Tuning an antibody Fv against Mth938-like domain-containing protein

The target, Mth938-like domain-containing protein: MIDSYTFGRIVIDGETYTNDVIIFPNRVKDNWWRKEGHILNPEDLKEVSEESPEVLIVGKGANGRLTVPPETRDYIESQGVDLIVEKSDKATETYNEIKDKKKVVAAFHLTC

The starting Fv: VH: QITLKESGPTLVKPTQTLTLTCTFSGFSSSRFFVNVSWIRQPPGKALEWLASILGLDGELYNPSLKSRLTVTKDTSKNQVVLTMTNMDPVDTATYYCARISVYLVDYWGQGTLVTVSS VL: DIQMTQSPSSLSTSVGDRVTITCRASQDVGYDLAWYQQKPGKAPKLLIYDADYLDSGVASRFSGSGSGTDFTFTISSLQPEDVATYFCQQHDSGRTTFGQGTKLEIK

A model of the two together, with the target as the first chain:
């Protein structure tokens, strides 16, 4: 459960994170690094693909700075994964709403 | 290949109800991600959003037209239907259905001109 | 609702010139701004979204910049095929709103 999100800070099950994260069903990957800081590429999602979620939520930052290009969208959808892309505050709400209804992975950009 | 196509009458009389159907292919109308908007454009004028049907069973309507609009979705036919009541000559416009991806309009149908006159 | 105001309403300039169109949102939309090109008798075509990201297949002479409330669309060197009306759209809110459009012509 995501307890709170503010610019640059997310609290998940009582633990505070200040770098980008991926929330898996049973763990949180801290310090999620992308090849291009504001562009999501397929190679940034290898662990997500291995998890085989029903839904991938992408929090694109507080201001929506992270872009999910068509190539990456096609990559995700070709695996049968439903993709949700929202600003990170809204993505928090969506995650908490559906995390118990679907197999969800959520990748968060925490700043812009 | 993503396509959307508008179908319905091209001529209606004042006070009649307009029903337009958007038939789409090349994408799944998932619950969480992708849905359809109706947008119109009077000749020579700006685009005006009418309504959207969202993947999590939401409908959004333009507040200025909400009392006249209904949008419904038939997932078995890949169709979205717009109904607009009490048509008036000022409603003459090209009506588009379009795909939305979290409020971004990324694909448009070709549009259908609907003329409202006696 | 979020009002989108474009400037100018029309523009006439020469092939090879730099074209600049602005769009102002009535409230902060972050980076959630798109630009469309519409040729006479055709549906709009998405050119740019997320303020500065070119859609697939869009020529590199088109660019966007800005965030928050003030946004700029630029054609670095106008080509004859760029004659069209250009619209901005905020994609921050489900109550979708468009700018009124800028008609671009060649002298």
């Amino acid at each position: 459960m995501i307890d709170s999100y503010t610019f640059g800070r997310i609290v998940i099950d009582g633990e505070t994170y200040t770098n980008d994260v991926i929330i898996f069903p049973n763990r949180v990957k801290d310090n999620w690094w992308r090849k291009e800081g504001h562009i999501l590429n397929p190679e940034d999602l290898k662990e997500v693909s291995e998890e085989s979620p029903e839904v991938l939520i992408v929090g694109k930052g507080a201001n929506g700075r992270l872009t999910v290009p068509p190539e990456t969208r096609d990559y995700i959808e070709s695996q049968g994964v439903d993709l949700i892309v929202e600003k990170s505050d809204k993505a928090t709400e969506t995650y908490n709403e559906i995390k118990d209804k679907k197999k969800v992975v959520a990748a968060f950009h925490l700043t812009c | 290949q993503i396509t959307l196509k508008e179908s319905g009458p091209t001529l209606v009389k004042p006070t009649q109800t307009l029903t337009l159907t958007c038939t789409f292919s090349g994408f799944s109308s998932s619950r969480f991600f992708v849905n359809v908007s109706w947008i119109r454009q009077p000749p020579g004028k700006a685009l005006e959003w009418l309504a959207s049907i969202l993947g999590l069973d939401g409908e959004l309507y333009n507040p200025s037209l909400k009392s006249r609009l209904t949008v419904t979705k038939d997932t078995s036919k890949n169709q979205v239907v717009l109904t607009m009541t009490n048509m008036d000559p000022v409603d003459t416009a090209t009506y588009y259905c379009a795909r939305i991806s979290v409020y971004l309009v990324d694909y448009w149908g070709q549009g259908t001109l609907v003329t409202v006159s006696s | 609702d979020i009002q989108m105001t474009q400037s100018p309403s029309s523009l006439s300039t020469s092939v090879g010139d730099r074209v600049t169109i602005t769009c102002r949102a009535s409230q902060d939309v972050g980076y959630d701004l798109a630009w469309y090109q519409q040729k006479p008798g055709k549906a709009p075509k998405l050119l740019i979204y997320d303020a500065d990201y070119l859609d697939s297949g869009v020529a590199s002479r088109f660019s966007g910049s800005g965030s928050g409330t003030d946004f700029t669309f630029t054609i670095s060197s106008l080509q004859p095929e760029d004659v069209a009306t250009y619209f901005c759209q905020q994609h921050d809110s489900g109550r979708t709103t468009f700018g009124q459009g800028t008609k671009l012509e060649i002298k």

The site spans target loops bearing K60, N63 to P70 and K87, a strand through V85, and nearby helices. Binder residues carry VH or VL and are numbered sequentially along each chain; all others are the target's. Structures and outcomes here are model predictions, so experiments might show something different. Each mutant is compared with the template, the best design so far.

Problem: Could VL Y53→N give the binder a tighter hold?

Solution: Yes, a tighter hold is predicted, and this becomes the template. In CDR-L2, a ring lying against I39, T67 and P69 gives way to an amide that hydrogen-bonds to T67. VH F32 and VH F33 also gain backbone hydrogen bonds, so the benefit may not be local.

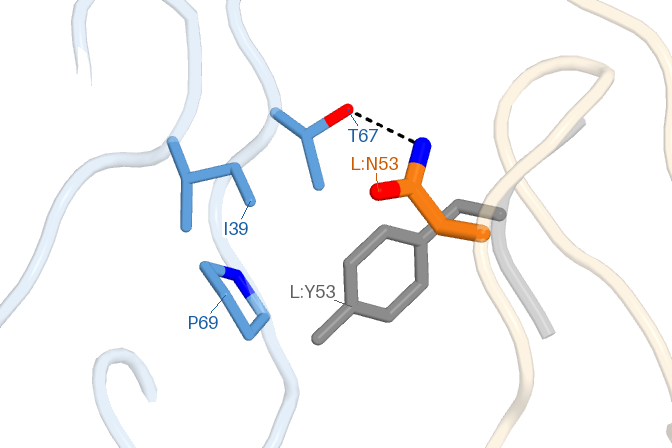
VL Y53→N, old side chain gray and new orange, with target I39, T67 and P69 in blue. Each close-up shows one of several predicted models, with close polar atoms joined by dashes; the description keeps to bonds found in a majority of the models.

Problem: Is VL Y31→S/VL D92→E a help, a hindrance, or neither?

Solution: A large predicted hindrance. In the template, VL Y31 rests on N63, G64 and R65, while VL D92 pairs with K87. The mutant cannot be placed reliably, and neither substitution can be blamed alone.

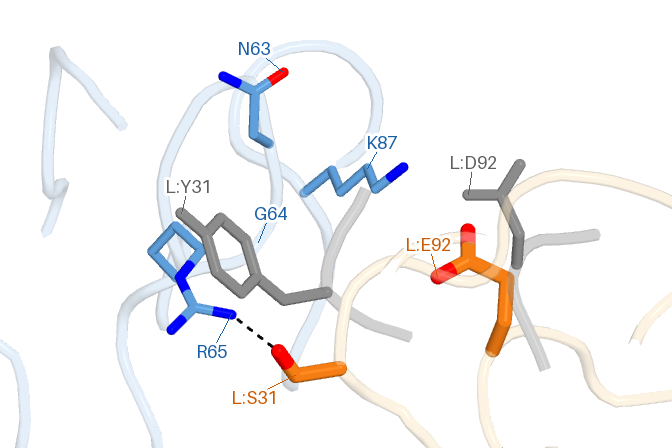
VL Y31→S/VL D92→E with target N63, G64, R65 and K87.

Problem: Is VL G30→I a gain or a loss for binding?

Solution: A large loss, as modelled. This CDR-L1 glycine only grazes N63 and K87, yet isoleucine leaves no dependable pose. Perhaps the loop needs glycine's small size or backbone freedom.

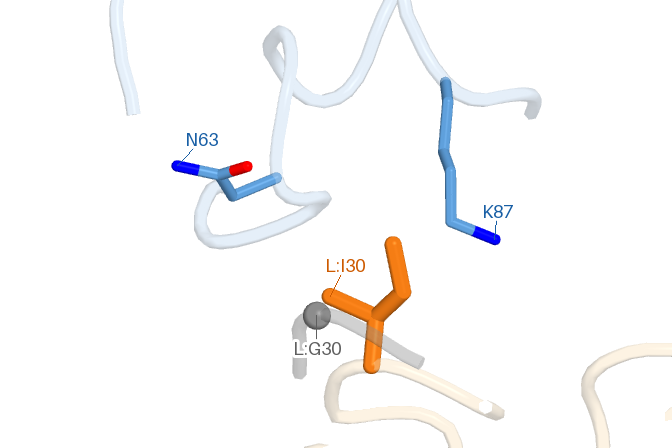
VL G30→I with target N63 and K87.

Problem: Is VH S29→T/VH G55→H worth making?

Solution: Probably, yes. A gain in binding is predicted, and both are carried forward. Neither position, in CDR-H1 and CDR-H2 respectively, steadily touches the target before or after. VH R31 even loses its links to V81 and D82, and VH S101 its bond to R73, so the contacts do not explain the gain.

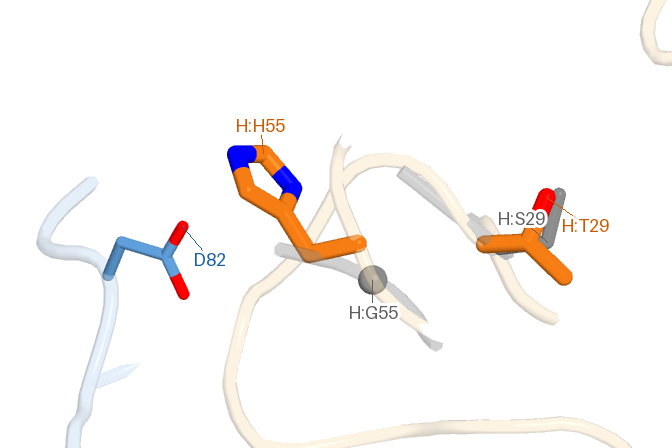
VH S29→T/VH G55→H with target D82.

Problem: Would VH F33→K/VH Y103→I/VH L104→K tighten or loosen the grip?

Solution: Loosen it greatly, by prediction, leaving no trustworthy pose. VH F33 lies against E77 and L83 in the template, while the two CDR-H3 residues only brush the target. Trading hydrophobic side chains for lysines may be costly, but the effects cannot be separated.

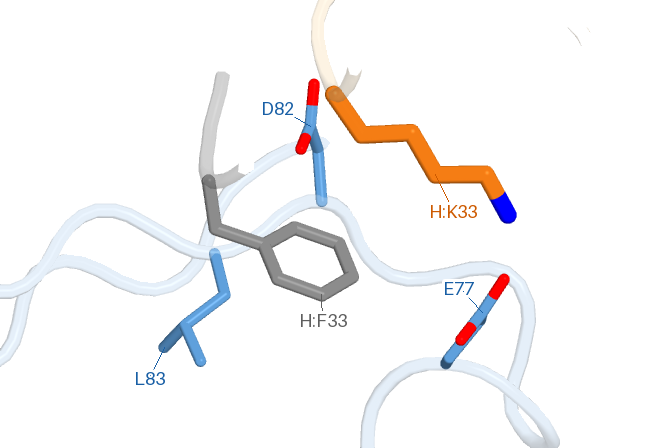
VH F33→K laid onto the template's pose, with target E77, D82 and L83.

Problem: Need we worry about binding with VL N53→Y, or not?

Solution: No, predicted binding is about the same, and the template keeps asparagine. Tyrosine recovers its packing on I39, T67 and P69 in place of the T67 hydrogen bond. In this background, the two seem comparable.

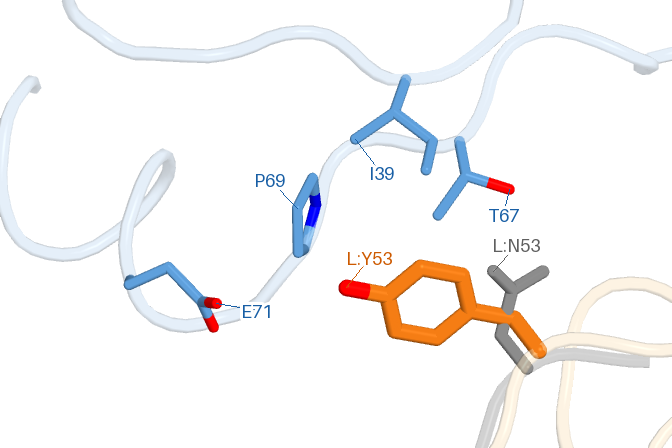
VL N53→Y with target I39, T67, P69 and E71.

Problem: Could VL Y49→W strengthen the hold?

Solution: No, a much looser hold is expected. Either ring at this framework position meets T67, P69 and P70, but with tryptophan, VL D50 and VL N53 lose their hydrogen bonds to T67. The larger ring plausibly displaces its polar neighbours.

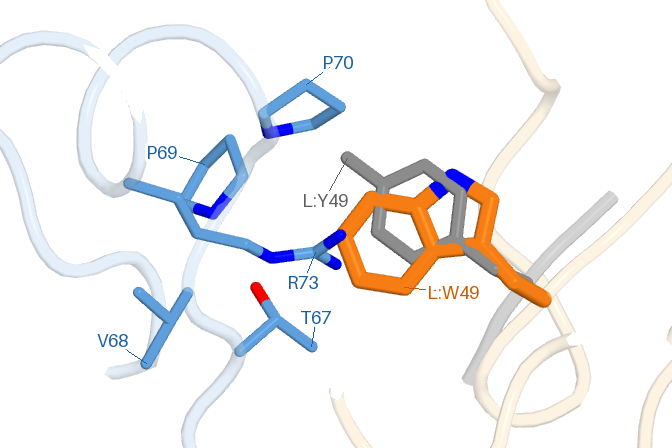
VL Y49→W with target T67, P69, P70 and R73.

Problem: What is the verdict on VH F33→Q/VL V29→M/VL D52→Y?

Solution: A severe predicted hindrance, with no reliable pose. The substitutions remove the ring beside E77 and L83, alter a residue whose backbone bonds to K87, and take away the charge paired with R65. Any of these could contribute.

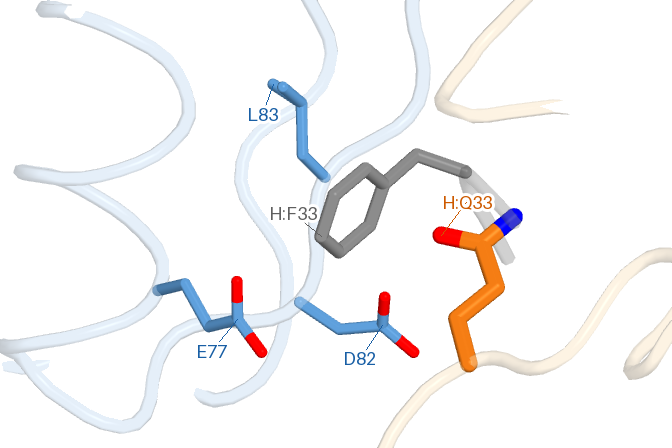
VH F33→Q laid onto the template's pose, with target E77, D82 and L83.

Problem: Does VH V102→S/VH L104→S/VL D52→E count as a gain or a loss?

Solution: A large computed loss. Glutamate preserves the salt bridge to R65, but the CDR-H3 serines largely give up contact with R73 and V85. VH F32, VH F33 and VL Y49 also lose contacts. Shrinking two hydrophobic residues together may unsettle the loop, though no substitution is isolated.

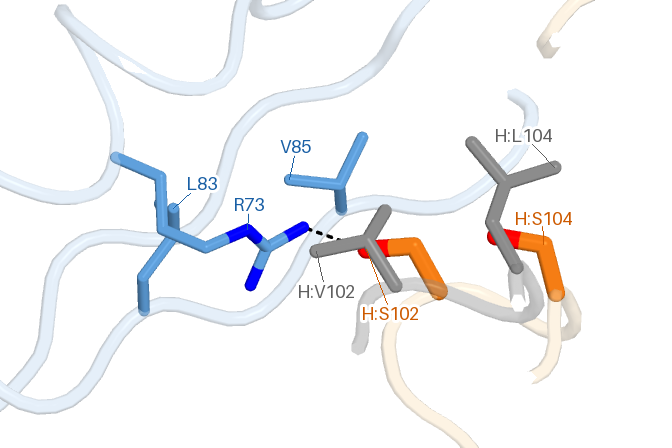
VH V102→S/VH L104→S with target R73, L83 and V85.

Problem: Would VL Y31→T be worthwhile?

Solution: Probably not; binding is predicted to fall sharply, and the pose becomes uncertain. Tyrosine bonds backbone to backbone with N63 and spreads across N63, G64 and R65. A short, branched threonine probably cannot cover that loop.

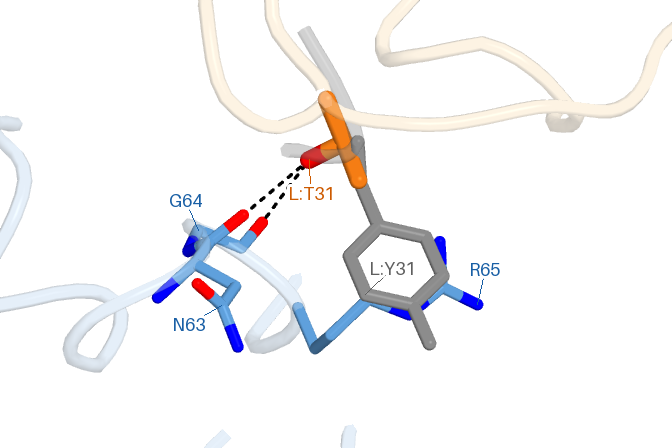
VL Y31→T with target N63, G64 and R65.

Problem: Does VH G58→R/VH V102→S/VL N53→T tighten or loosen the grip?

Solution: It is predicted to tighten it, and all three enter the template. VH R58 forms a salt bridge to E97 where glycine had no lasting contact. VH S102 gives up valine's packing on R73 but stays against V85 and hydrogen-bonds to its backbone, while VL T53 keeps the bond to T67. The pose shifts, moving VH F33 onto V55, D82 and I84. The credit belongs to the combination.

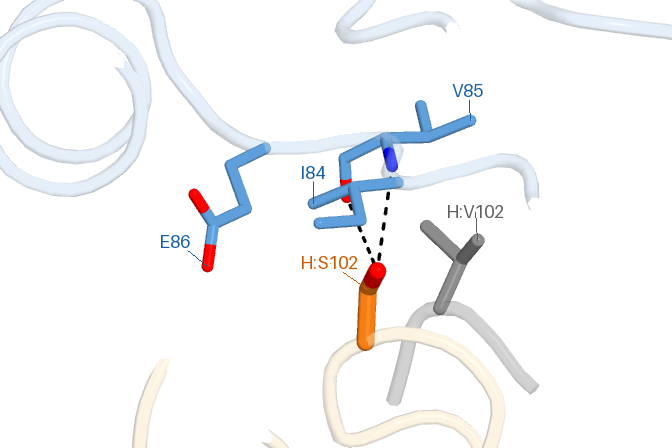
VH V102→S, the old binder laid onto the new pose, with target I84, V85 and E86.

Problem: Need we worry about binding with VL G30→D, or not?

Solution: Yes, binding is predicted to worsen greatly. Aspartate adds a hydrogen bond to N63 and a salt bridge to K87, but VL V29 loses its backbone bond to K87, VH S101 its bond to R73, and VH F33 its contact with V55. The new contacts apparently cost more than they bring.

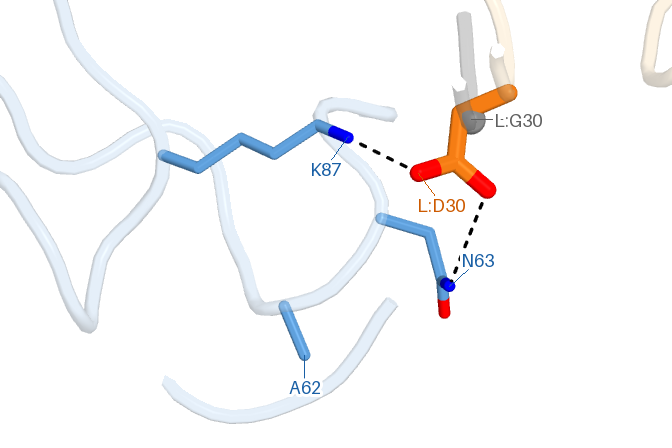
VL G30→D with target A62, N63 and K87.

Problem: Could VH F33→L/VL G30→D give a firmer hold?

Solution: No, the modelled hold is looser. Leucine keeps D82 and I84 but misses V55. Aspartate again engages N63 and K87, while VL V29 and VL Y31 lose their backbone bonds to the target, which suggests a disturbed CDR-L1.

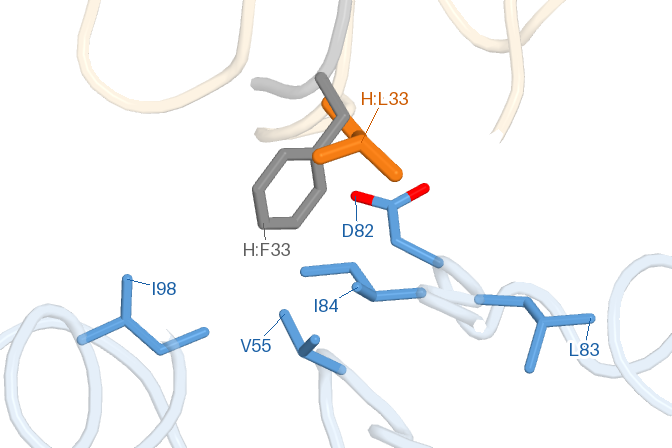
VH F33→L with target V55, D82, I84 and I98.

Problem: Does VH R58→Y/VL D50→Y help, hinder, or do neither?

Solution: It is expected to hinder severely, and no convincing pose emerges. In the template, VH R58 pairs with E97, and VL D50 pairs with K60 and bonds to T67. Neutral tyrosines can form neither salt bridge, a likely reason.

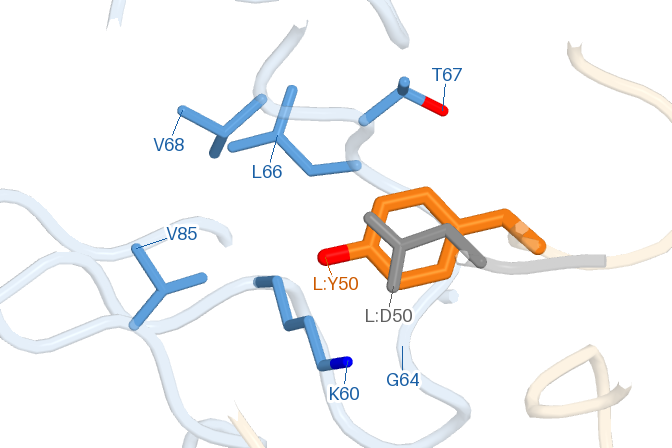
VL D50→Y with target K60, G64, T67 and V85.

Problem: Is VH Y103→L/VL Y31→E a gain or a loss?

Solution: A large predicted loss, without a settled pose. VH Y103 only skims E86 and K90, whereas VL Y31 covers the N63 loop. Losing the latter ring is a plausible cause, given the threonine mutant, though both may matter.

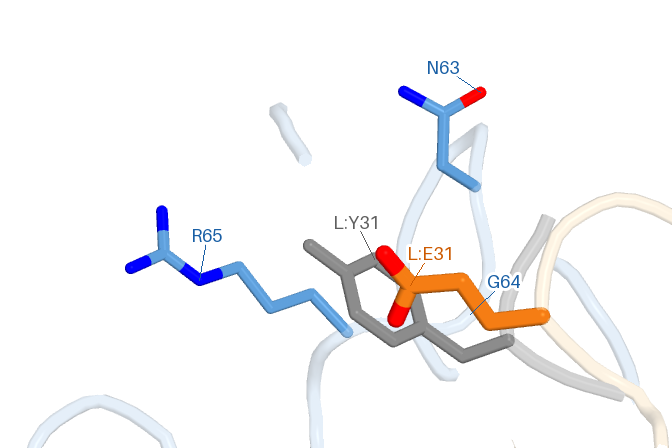
VL Y31→E with target N63, G64 and R65.

Problem: Is VH H55→P/VL Y31→S worth trying?

Solution: Probably not; predicted binding drops steeply. Serine retains the backbone bond to N63 but loses the ring's packing, suggesting that the bond alone is insufficient. Proline may also contribute: histidine's faint contact with E86 and T94 disappears, as does the bond from VH S101 to R73.

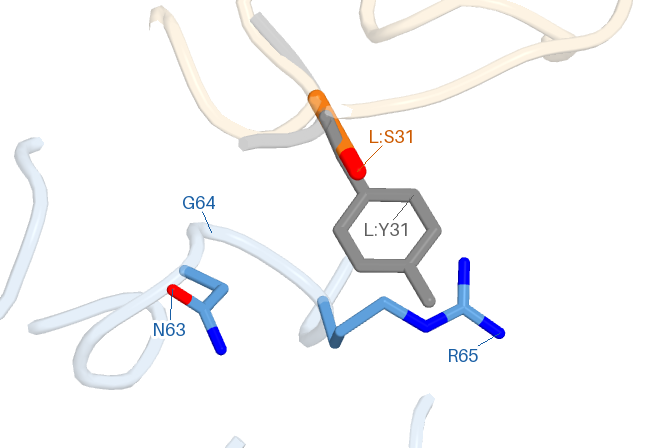
VL Y31→S with target N63, G64 and R65.

The best design carries VH S29→T/VH G55→H/VH G58→R/VH V102→S/VL Y53→T and is predicted to bind far better than the start.

Its sequence: VH: QITLKESGPTLVKPTQTLTLTCTFSGFSTSRFFVNVSWIRQPPGKALEWLASILHLDRELYNPSLKSRLTVTKDTSKNQVVLTMTNMDPVDTATYYCARISSYLVDYWGQGTLVTVSS VL: DIQMTQSPSSLSTSVGDRVTITCRASQDVGYDLAWYQQKPGKAPKLLIYDADTLDSGVASRFSGSGSGTDFTFTISSLQPEDVATYFCQQHDSGRTTFGQGTKLEIK

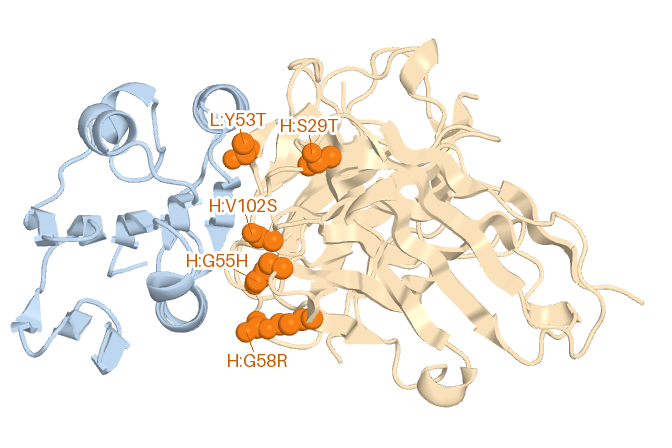
The final complex, target pale blue and binder pale orange, with side chains that differ from the start as orange spheres.

Against this target, the predictions favor acidic side chains at VL D32, VL D50 and VL D92 facing K60 and K87, a ring at VL Y31 over N63 to R65, and glycine at VL 30. A small hydrogen-bonding residue at VL 53 suits T67, although tyrosine can do about as well. The favored VH places aromatic VH F33 against V55 and I84, positive VH R58 beside E97, and small polar VH S101 and VH S102 at R73 and the V85 backbone. The arginine and VH S102 are supported only as part of a combination.

The predictions disfavor shrinking VL Y31, replacing VL G30, enlarging VL Y49 to tryptophan, and combinations that remove VH F33 or the charged partners of K60 and E97. They also suggest weighing every new contact against the ones it displaces.